# Design review: a nanobody against a bacterial ChrR-like cupin domain-containing protein

Target, the ChrR-like cupin domain-containing protein: MDWIPSPLEGVARKPLARENQESGHATSIVVYQPGSHFSAHSHPMGEEILVLQGTFSDENGDYPAGTYIRNPPGSSHSPFSTDGCTIFVKLNQFDIQDTQQVRVDTKSNLWHQGIGGLEVMSLHDFEGQHTALVKWPAGEVFQPHSHFGGEEILVLSGQFEDEHGTYPANTWIRSPHLSEHYPFVKQETVILVKLGHLLV

Starting nanobody, numbered sequentially along the chain: EVQLVESGGGVVQPGGSLRLSCAASGFTFSSRNMSWVRQAPGKGPEWVSSISKDGSATLYADSVKGRFTISRDNSKNTLYLQMNSLRPEDTALYYCAKEFYYILLKSGYSSQGTLVTVSS

Predicted complex (target, then binder):
């Protein structure tokens, strides 16, 4: 997908998904040029961010690359980037009852040993909906599985593969409710994964 | 403190049946999706089956599909695994876990599990 100029100067977006213009659901990669600033604004149905490059900032602090940010429904902030940044963002796709504000520095947070050779870093959980990083060691093959409640993946490093294709870094993958695949990797691969949020 | 206590394991011949139970305490059982995981000697953990919090959705590993049935009784805070047509390769230590999605399952369970041995 091509980059689209934002109405705000110094901001560009690369849309990844838009389900409904009326709901304001959006999943995108956003580039902030150095010195960019948004006015204060609210997120009626929430906001989730992973900083991919540079530093993303608001009145609550500076968030360098690798920072996971969740702003709950009804929150607001005034974002800016002094030196520029690139972020992955999901807007207005969160349960109104999920009121947690989350900040995780994923470069310093703990990995836990998972199934097989996988390592898991949980970022946020709410009522069967999950956001996590998963690190796959080279050569890892995962058990065949179906995606109850759906799955979205952003490949952060390495190369994710399944019987449908090969997905290098910066690939975004949406797998609907009850779809199946047989994933594997040939090199160390880190993904951001969301599970259970696409039910219905 | 969260506690999961597995029981019902034993020694059985191939083709036999066992019913495993997992008694849960220290959390709201009816609000959590649950799984069974097994670990054979000398191997890493393997996901077996998952069930949603209300029991409306179940998933099974291909290796057990058609032979094992996961269920739960939220009034008793108990998770079950009915295992039929058991095979020697089902021999393992079986655990329950508070996670539906096996990509998110972690190793290093705090419980003792329940041992199932299938031998001819």
């Amino acid at each position: 997908m091509d980059w689209i100029p934002s109405p705000l100067e110094g901001v560009a977006r690369k849309p990844l998904a838009r389900e409904n213009q009326e709901s304001g659901h959006a999943t995108s990669i956003v580039v902030y040029q150095p010195g960019s600033h948004f006015s204060a604004h609210s997120h009626p149905m929430g906001e989730e961010i992973l900083v991919l490059q540079g530093t993303f900032s608001d009145e609550n602090g500076d968030y360098p690359a690798g920072t996971y940010i969740r702003n709950p429904p009804g929150s607001s902030h005034s974002p800016f980037s002094t030196d520029g940044c690139t972020i992955f963002v999901k807007l207005n796709q969160f349960d109104i009852q999920d009121t947690q504000q989350v900040r995780v520095d994923t470069k310093s947070n703990l990995w836990h040993q998972g199934i097989g050779g996988l390592e898991v870093m949980s970022l946020h959980d709410f009522e069967g909906q999950h956001t996590a990083l998963v690190k796959w060691p080279a050569g890892e093959v995962f058990q065949p599985h179906s995606h109850f409640g759906g799955e979205e993946i952003l490949v952060l490093s390495g190369q994710f593969e399944d019987e449908h294709g090969t997905y290098p870094a910066n690939t975004w993958i949406r797998s609907p409710h009850l779809s199946e695949h047989y994933p594997f990797v040939k090199q160390e691969t880190v993904i951001l994964v969301k599970l259970g949020h696409l039910l219905v | 403190e969260v506690q999961l206590v597995e029981s019902g394991g034993g020694v059985v011949q191939p083709g036999g049946s066992l019913r495993l139970s997992c008694a849960a305490s220290g959390f709201t059982f009816s609000s959590r999706n649950m799984s069974w995981v097994r670990q054979a000697p000398g191997k890493g953990p393997e996901w077996v089956s998952s069930i949603s919090k209300d029991g409306s959705a179940t998933l099974y590993a291909d290796s057990v599909k058609g032979r094992f049935t996961i269920s739960r009784d939220n009034s008793k805070n108990t998770l079950y695994l009915q295992m039929n047509s058991l095979r020697p390769e089902d021999t393992a230590l079986y655990y329950c876990a508070k996670e539906f999605y096996y990509i998110l399952l972690k190793s290093g369970y705090s419980s003792q599990g329940t041992l199932v041995t299938v031998s001819s």

All structures and outcomes described here are computed predictions, not experimental measurements.

## The binder's 99–107 loop and its supporting positions

Round 1 makes N33S, L105H and K106L, predicted overall to be a neutral change. Binder Leu105 lies against target Ile115 and shares a backbone hydrogen bond with it. His105 instead meets target His112, formerly the partner of binder Lys106, while Leu106 only grazes target Gln113. The pose shifts: binder Ser33 reaches target Phe148 and binder Val37 reaches target Ile115, but binder Tyr101 leaves target His130 and Phe148. These gains and losses may cancel, and the starting sequence remains the working design.

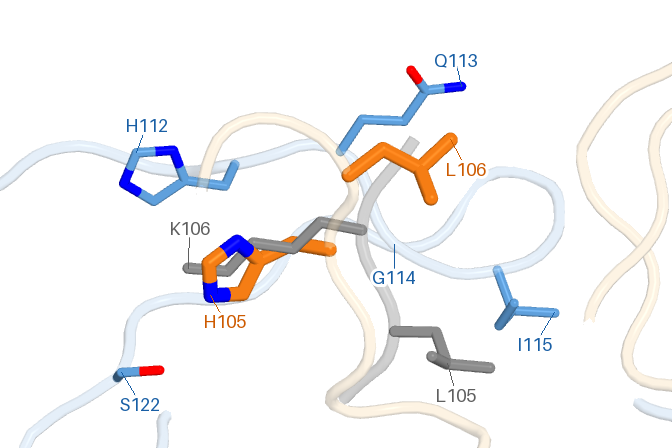
L105H and K106L near target His112 and Ile115, with old side chains gray, new ones orange and target residues blue. Dashes in these pictures mark polar contacts in a single prediction; only those that persist from model to model count as bonds in the text.

Under round 2's L59H, Y102M and I103F, the interface is predicted to weaken. Binder Tyr102 normally contacts target Phe142 and hydrogen-bonds to target His145 and the Gln143 backbone, while binder Ile103 rests on target Val134 and Phe142. Methionine cannot reproduce tyrosine's hydrogen bonding, and phenylalanine needs more room than isoleucine. The variant has no reliable pose, so either explanation is tentative.

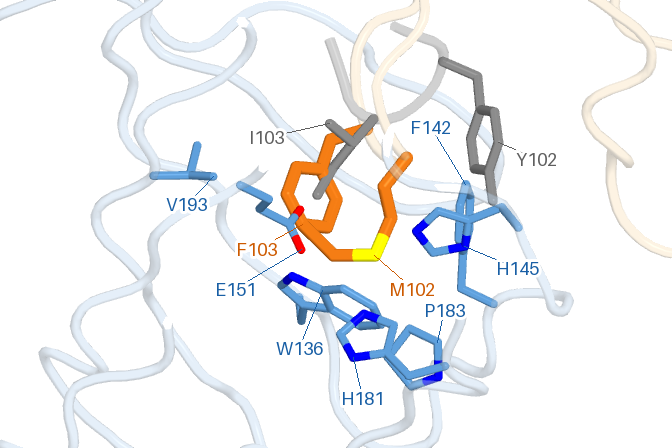
I103F and Y102M near target Trp136, Phe142 and His145.

Round 3 brings L104K, L105I and K106Q, and the expected consequence for complex formation is a loss. Binder Leu104 sits against target His130 and Leu195, where lysine might bury a charge. Its neighbors' contacts with target Ile115 and His112 are also at stake, and the new arrangement is too uncertain to separate these effects.

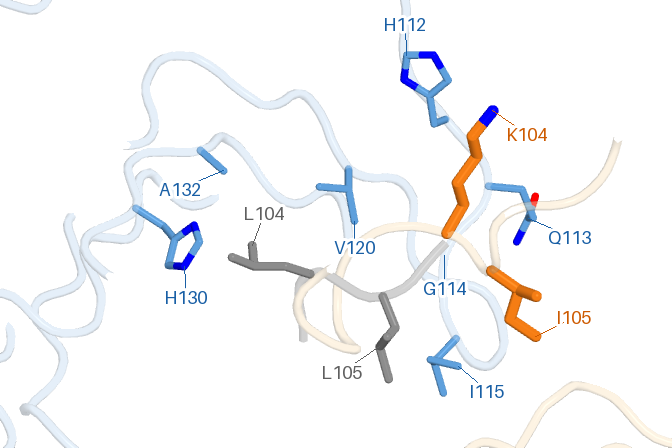
L104K and L105I overlaid on the earlier pose, near target Ile115 and His130.

For round 4's A57F, L59T and Y102T, the prediction is a setback. Binder Ala57 already touches target Phe148, so a ring may crowd that spot, and threonine lacks tyrosine's reach toward target His145. No dependable pose is available to check either idea.

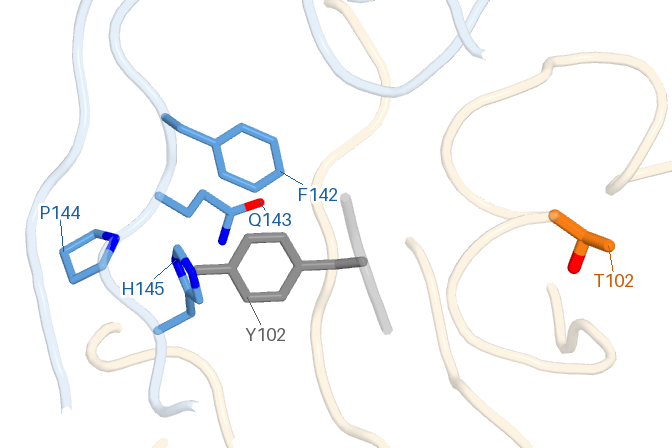
Y102T overlaid on the earlier pose, beside target Phe142 and His145.

With L59F, I103L and S107Y in round 5, the modelled interface becomes weaker. Binder Ser107 originally lies close to target Gln113, making two hydrogen bonds to its backbone. Tyrosine may be too bulky for that approach, though the variant cannot be placed reliably and the other substitutions could contribute.

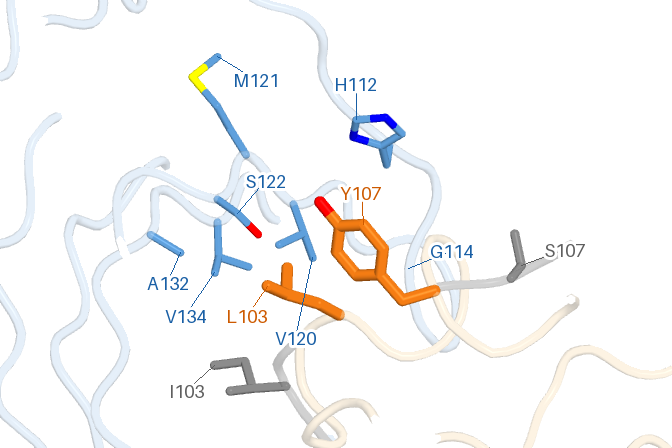
I103L and S107Y overlaid on the earlier pose, near target His112, Val120 and Val134.

Round 6 combines F100M, Y101F and Y102N, giving a predicted loss in binding. The three original rings together cover target His130, Phe142, His145, Phe148 and Leu195. Removing two rings and the remaining hydroxyl plausibly thins this coverage, but the new contacts are unresolved.

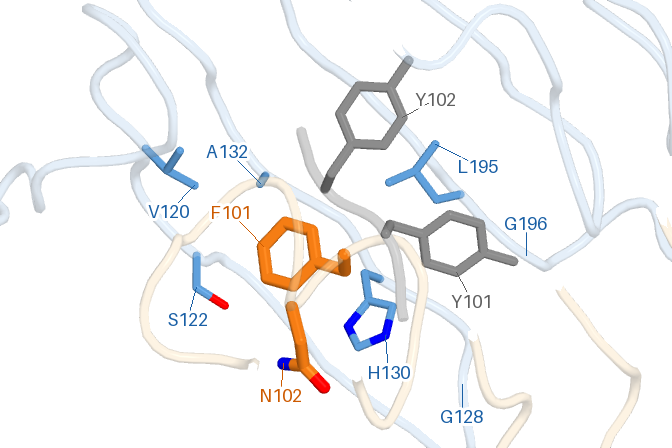
Y101F and Y102N, shown with target His130, Ala132 and Leu195.

The computed verdict on round 7's E99H, L105Q and S107H is a setback. Binder Glu99 only brushes target His130, whereas Leu105 and Ser107 pair with the target backbone at Ile115 and Gln113. Their replacements could disturb that pairing indirectly, although no trustworthy pose emerges to show it.

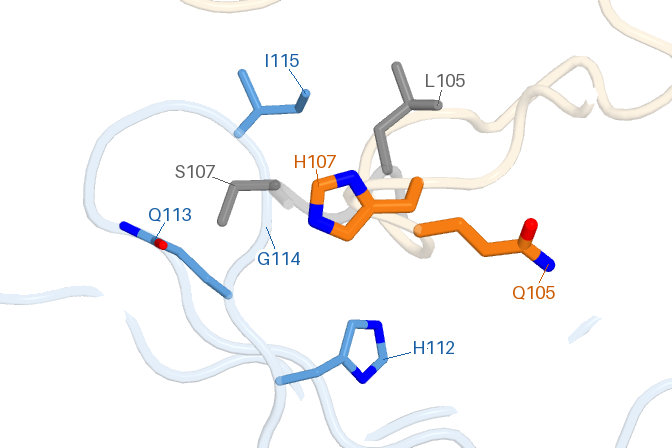
L105Q and S107H along target His112 to Ile115.

Under L59E, F100L and L104K in round 8, binding is expected to weaken. The substitutions remove binder Phe100's ring from beside target Phe148 and again introduce lysine at the position facing target Leu195. The pose is uncertain, but two setbacks involving Lys104 suggest that this site prefers a nonpolar side chain.

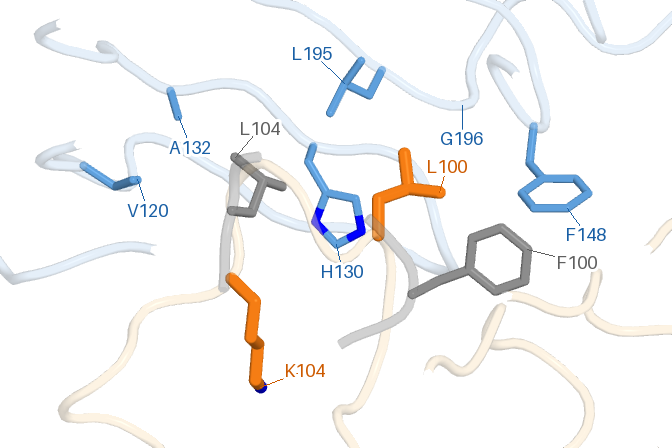
L104K and F100L near target His130, Phe148 and Leu195.

## Binder position 102 and the target's 142–145 loop

Round 9 introduces N33L, L59V and Y102F, with a predicted loss for complex formation. Binder Asn33 and Leu59 make only marginal contact beforehand, and phenylalanine keeps the ring at 102 while dropping its hydroxyl. A large ring may be less useful there without that polar group, but no convincing pose supports the inference. The working design is still the starting sequence.

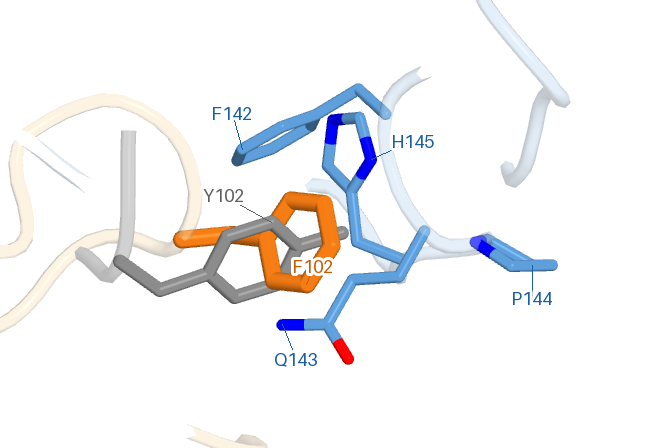
Y102F beside target Phe142, Gln143 and His145.

For round 10's S31N, N33H and Y102P, the prediction is an improvement. Binder Pro102 keeps contact with target Phe142 but gives up tyrosine's hydrogen bonds. Asn31 has no steady partner, and His33 only skims target Gly128, as asparagine did. Elsewhere, binder Val37 meets target Ile115 and binder Pro45 gains a backbone hydrogen bond with target Gly116, while binder Leu105 loses its backbone bond and binder Tyr101 its packing on target Phe148. Proline may stiffen the loop in a useful shape, though its effect is not isolated. All three substitutions enter the working design.

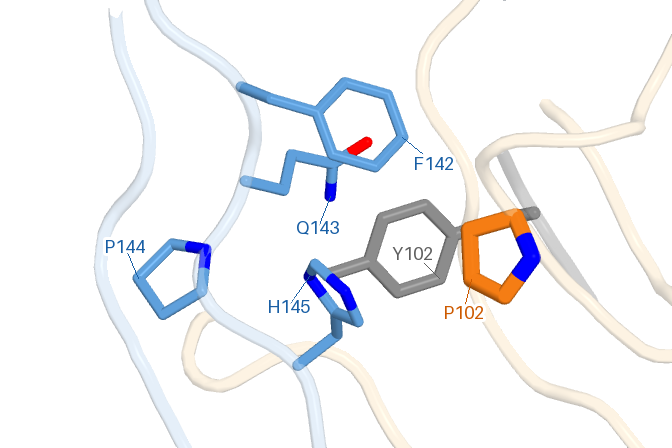
Y102P beside target Phe142, Gln143 and His145.

## The target's 112–115 strand and the surface around Trp136

With S56D, K106L and S107N in round 11, the modelled interface becomes neither stronger nor weaker. Binder Leu106 retains lysine's contacts with target His112 and Val120 but loses its hydrogen bond to target Ser122. Asn107 keeps the backbone pairing with target Gln113 without serine's additional bond, and position 56 still has no steady contact. A new salt bridge from binder Arg32 to target Asp125 may help compensate. The working design is unchanged.

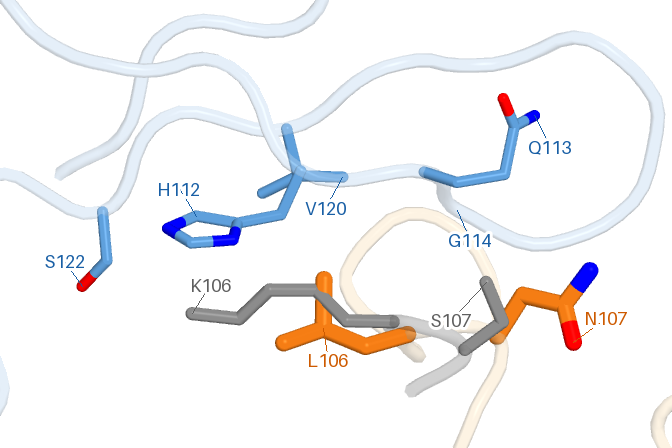
K106L and S107N near target His112, Gln113 and Val120.

Round 12 makes Y101S, I103L and K106L, and the expected consequence for complex formation is a gain. Binder Ser101 surrenders most of tyrosine's contacts. Leu103 keeps target Phe142 and exchanges target Val134 for Trp136 and His145, a ring-lined setting suited to an aliphatic side chain. Leu106 stays against target His112 and Val120.

Outside this loop, binder Asn31 hydrogen-bonds to target Glu127, Arg32 forms a salt bridge with target Asp125, and His33 meets target Phe148. Shrinking residue 101 may allow these contacts. Since I103L also appears in a setback and K106L in neutral rounds, the benefit probably depends on the combination. All three are carried forward.

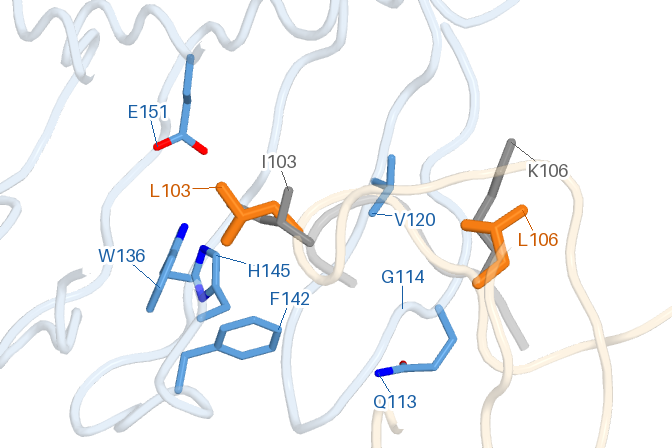
I103L and K106L near target Val120, Trp136 and Phe142.

The computed verdict on round 13's S52N, S101T and L103F is a large setback. Binder Asn52 still touches target Phe148, and Thr101 makes fuller contact with target Leu195. Phe103 keeps target Trp136 but leaves Phe142 and His145 for the target's Leu118, Val134, Val193 and Leu195. Despite this added hydrophobic contact, the binder loses its Asn31 hydrogen bond and Arg32 salt bridge, along with backbone pairing to target Ile115. Accommodating the ring may pull the binder out of alignment.

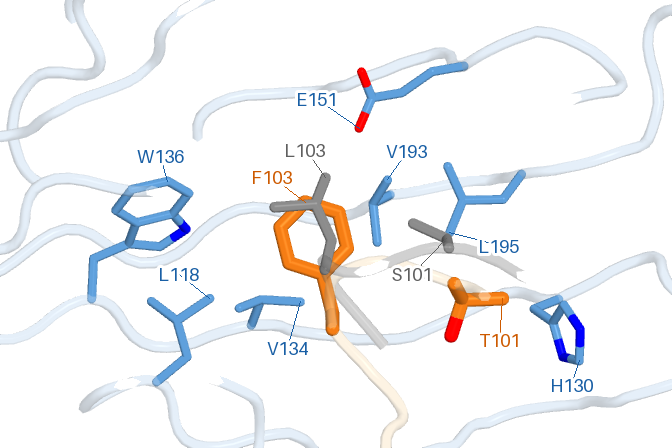
L103F and S101T near target Val134, Trp136 and Leu195.

Under round 14's S50K, L103M and L106F, the interface is predicted to become far weaker. Lysine replaces a small binder residue lying against target Phe148, while two well-seated leucines become longer or bulkier. Crowding or a buried charge is plausible, but the variant has no reliable pose.

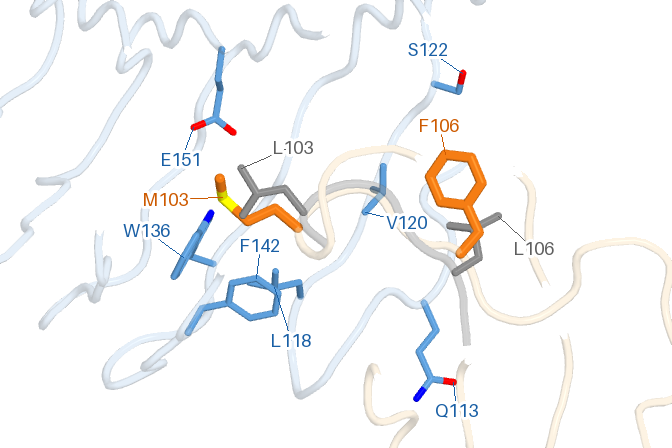
L103M and L106F near target Val120, Trp136 and Phe142.

Round 15 brings N31F, I51L and L103Y, with a large predicted loss in binding. Phenylalanine cannot supply binder Asn31's side-chain hydrogen bonding near target Glu127, and tyrosine may overfill leucine's place beside target Trp136. Binder Ile51 has little contact to lose. The new contacts are unresolved, and the round 12 sequence remains the working design.

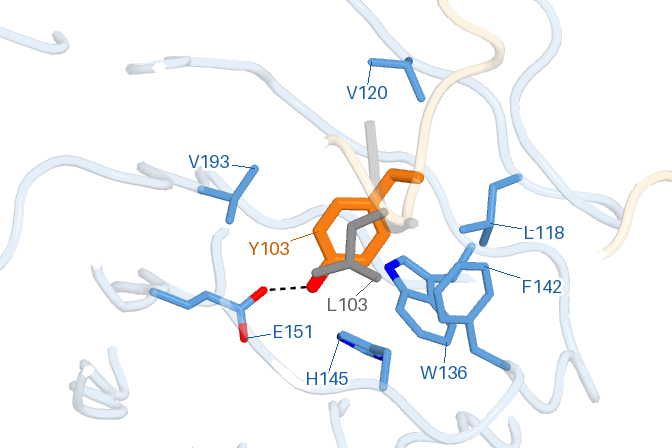
L103Y near target Trp136, Phe142 and His145.

## The rim around target Phe148

For round 16's S52D, D54S and L59V, the prediction is an improvement. Binder Asp52 rests on target Phe148 as serine did, and position 54 has no steady contact in either form. Leu59 lies against target Ser146 and Phe148, whereas Val59 only grazes target Ser146 and Leu178. These contacts do not explain the gain. All three substitutions are kept.

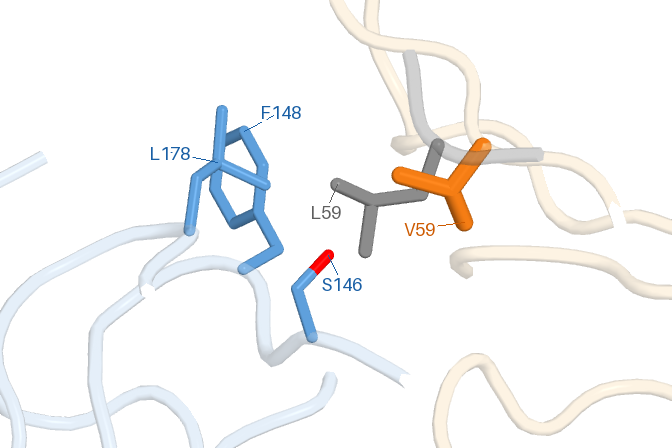
L59V near target Ser146, Phe148 and Leu178.

## The whole interface

The best design is that of round 16, predicted to be far better than the start. It carries S31N, N33H, S52D, D54S, L59V, Y101S, Y102P, I103L and K106L. Its interface is modelled with confidence, although binder Asp62 and Glu99 lie near like charges on target Glu180 and Asp125, respectively.

Final sequence: EVQLVESGGGVVQPGGSLRLSCAASGFTFSNRHMSWVRQAPGKGPEWVSSIDKSGSATVYADSVKGRFTISRDNSKNTLYLQMNSLRPEDTALYYCAKEFSPLLLLSGYSSQGTLVTVSS

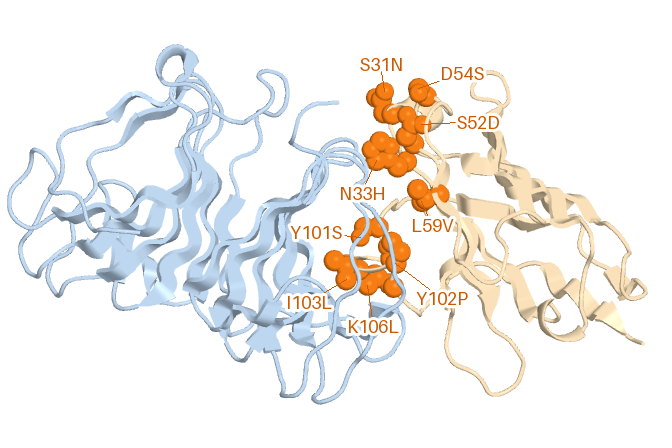
The final complex, with the target pale blue, the binder pale orange and side chains that differ from the start as orange spheres.

The predictions favor a binder whose long loop presents compact hydrophobic side chains: Pro102 against target Phe142 and His145, Leu103 against target Trp136 and Phe142, Leu104 against target His130, Ala132 and Leu195, and Leu106 against target His112 and Val120. Binder Leu105 and Ser107 secure the loop through backbone bonds to target Ile115 and Gln113, and the small, polar Ser101 hydrogen-bonds to target His147. Around the loop, binder His33, Asp52, Ala57 and Phe100 surround target Phe148, while polar Asn31 and positive Arg32 engage target Glu127 and Asp125.

The predictions disfavor variants with an aromatic residue or methionine at binder position 103, lysine at 104, or a ring at 107. Every round changes three residues, so these preferences are inferred from combinations. Above all, the predictions argue against adding hydrophobic bulk at the expense of backbone pairing and the surrounding polar contacts.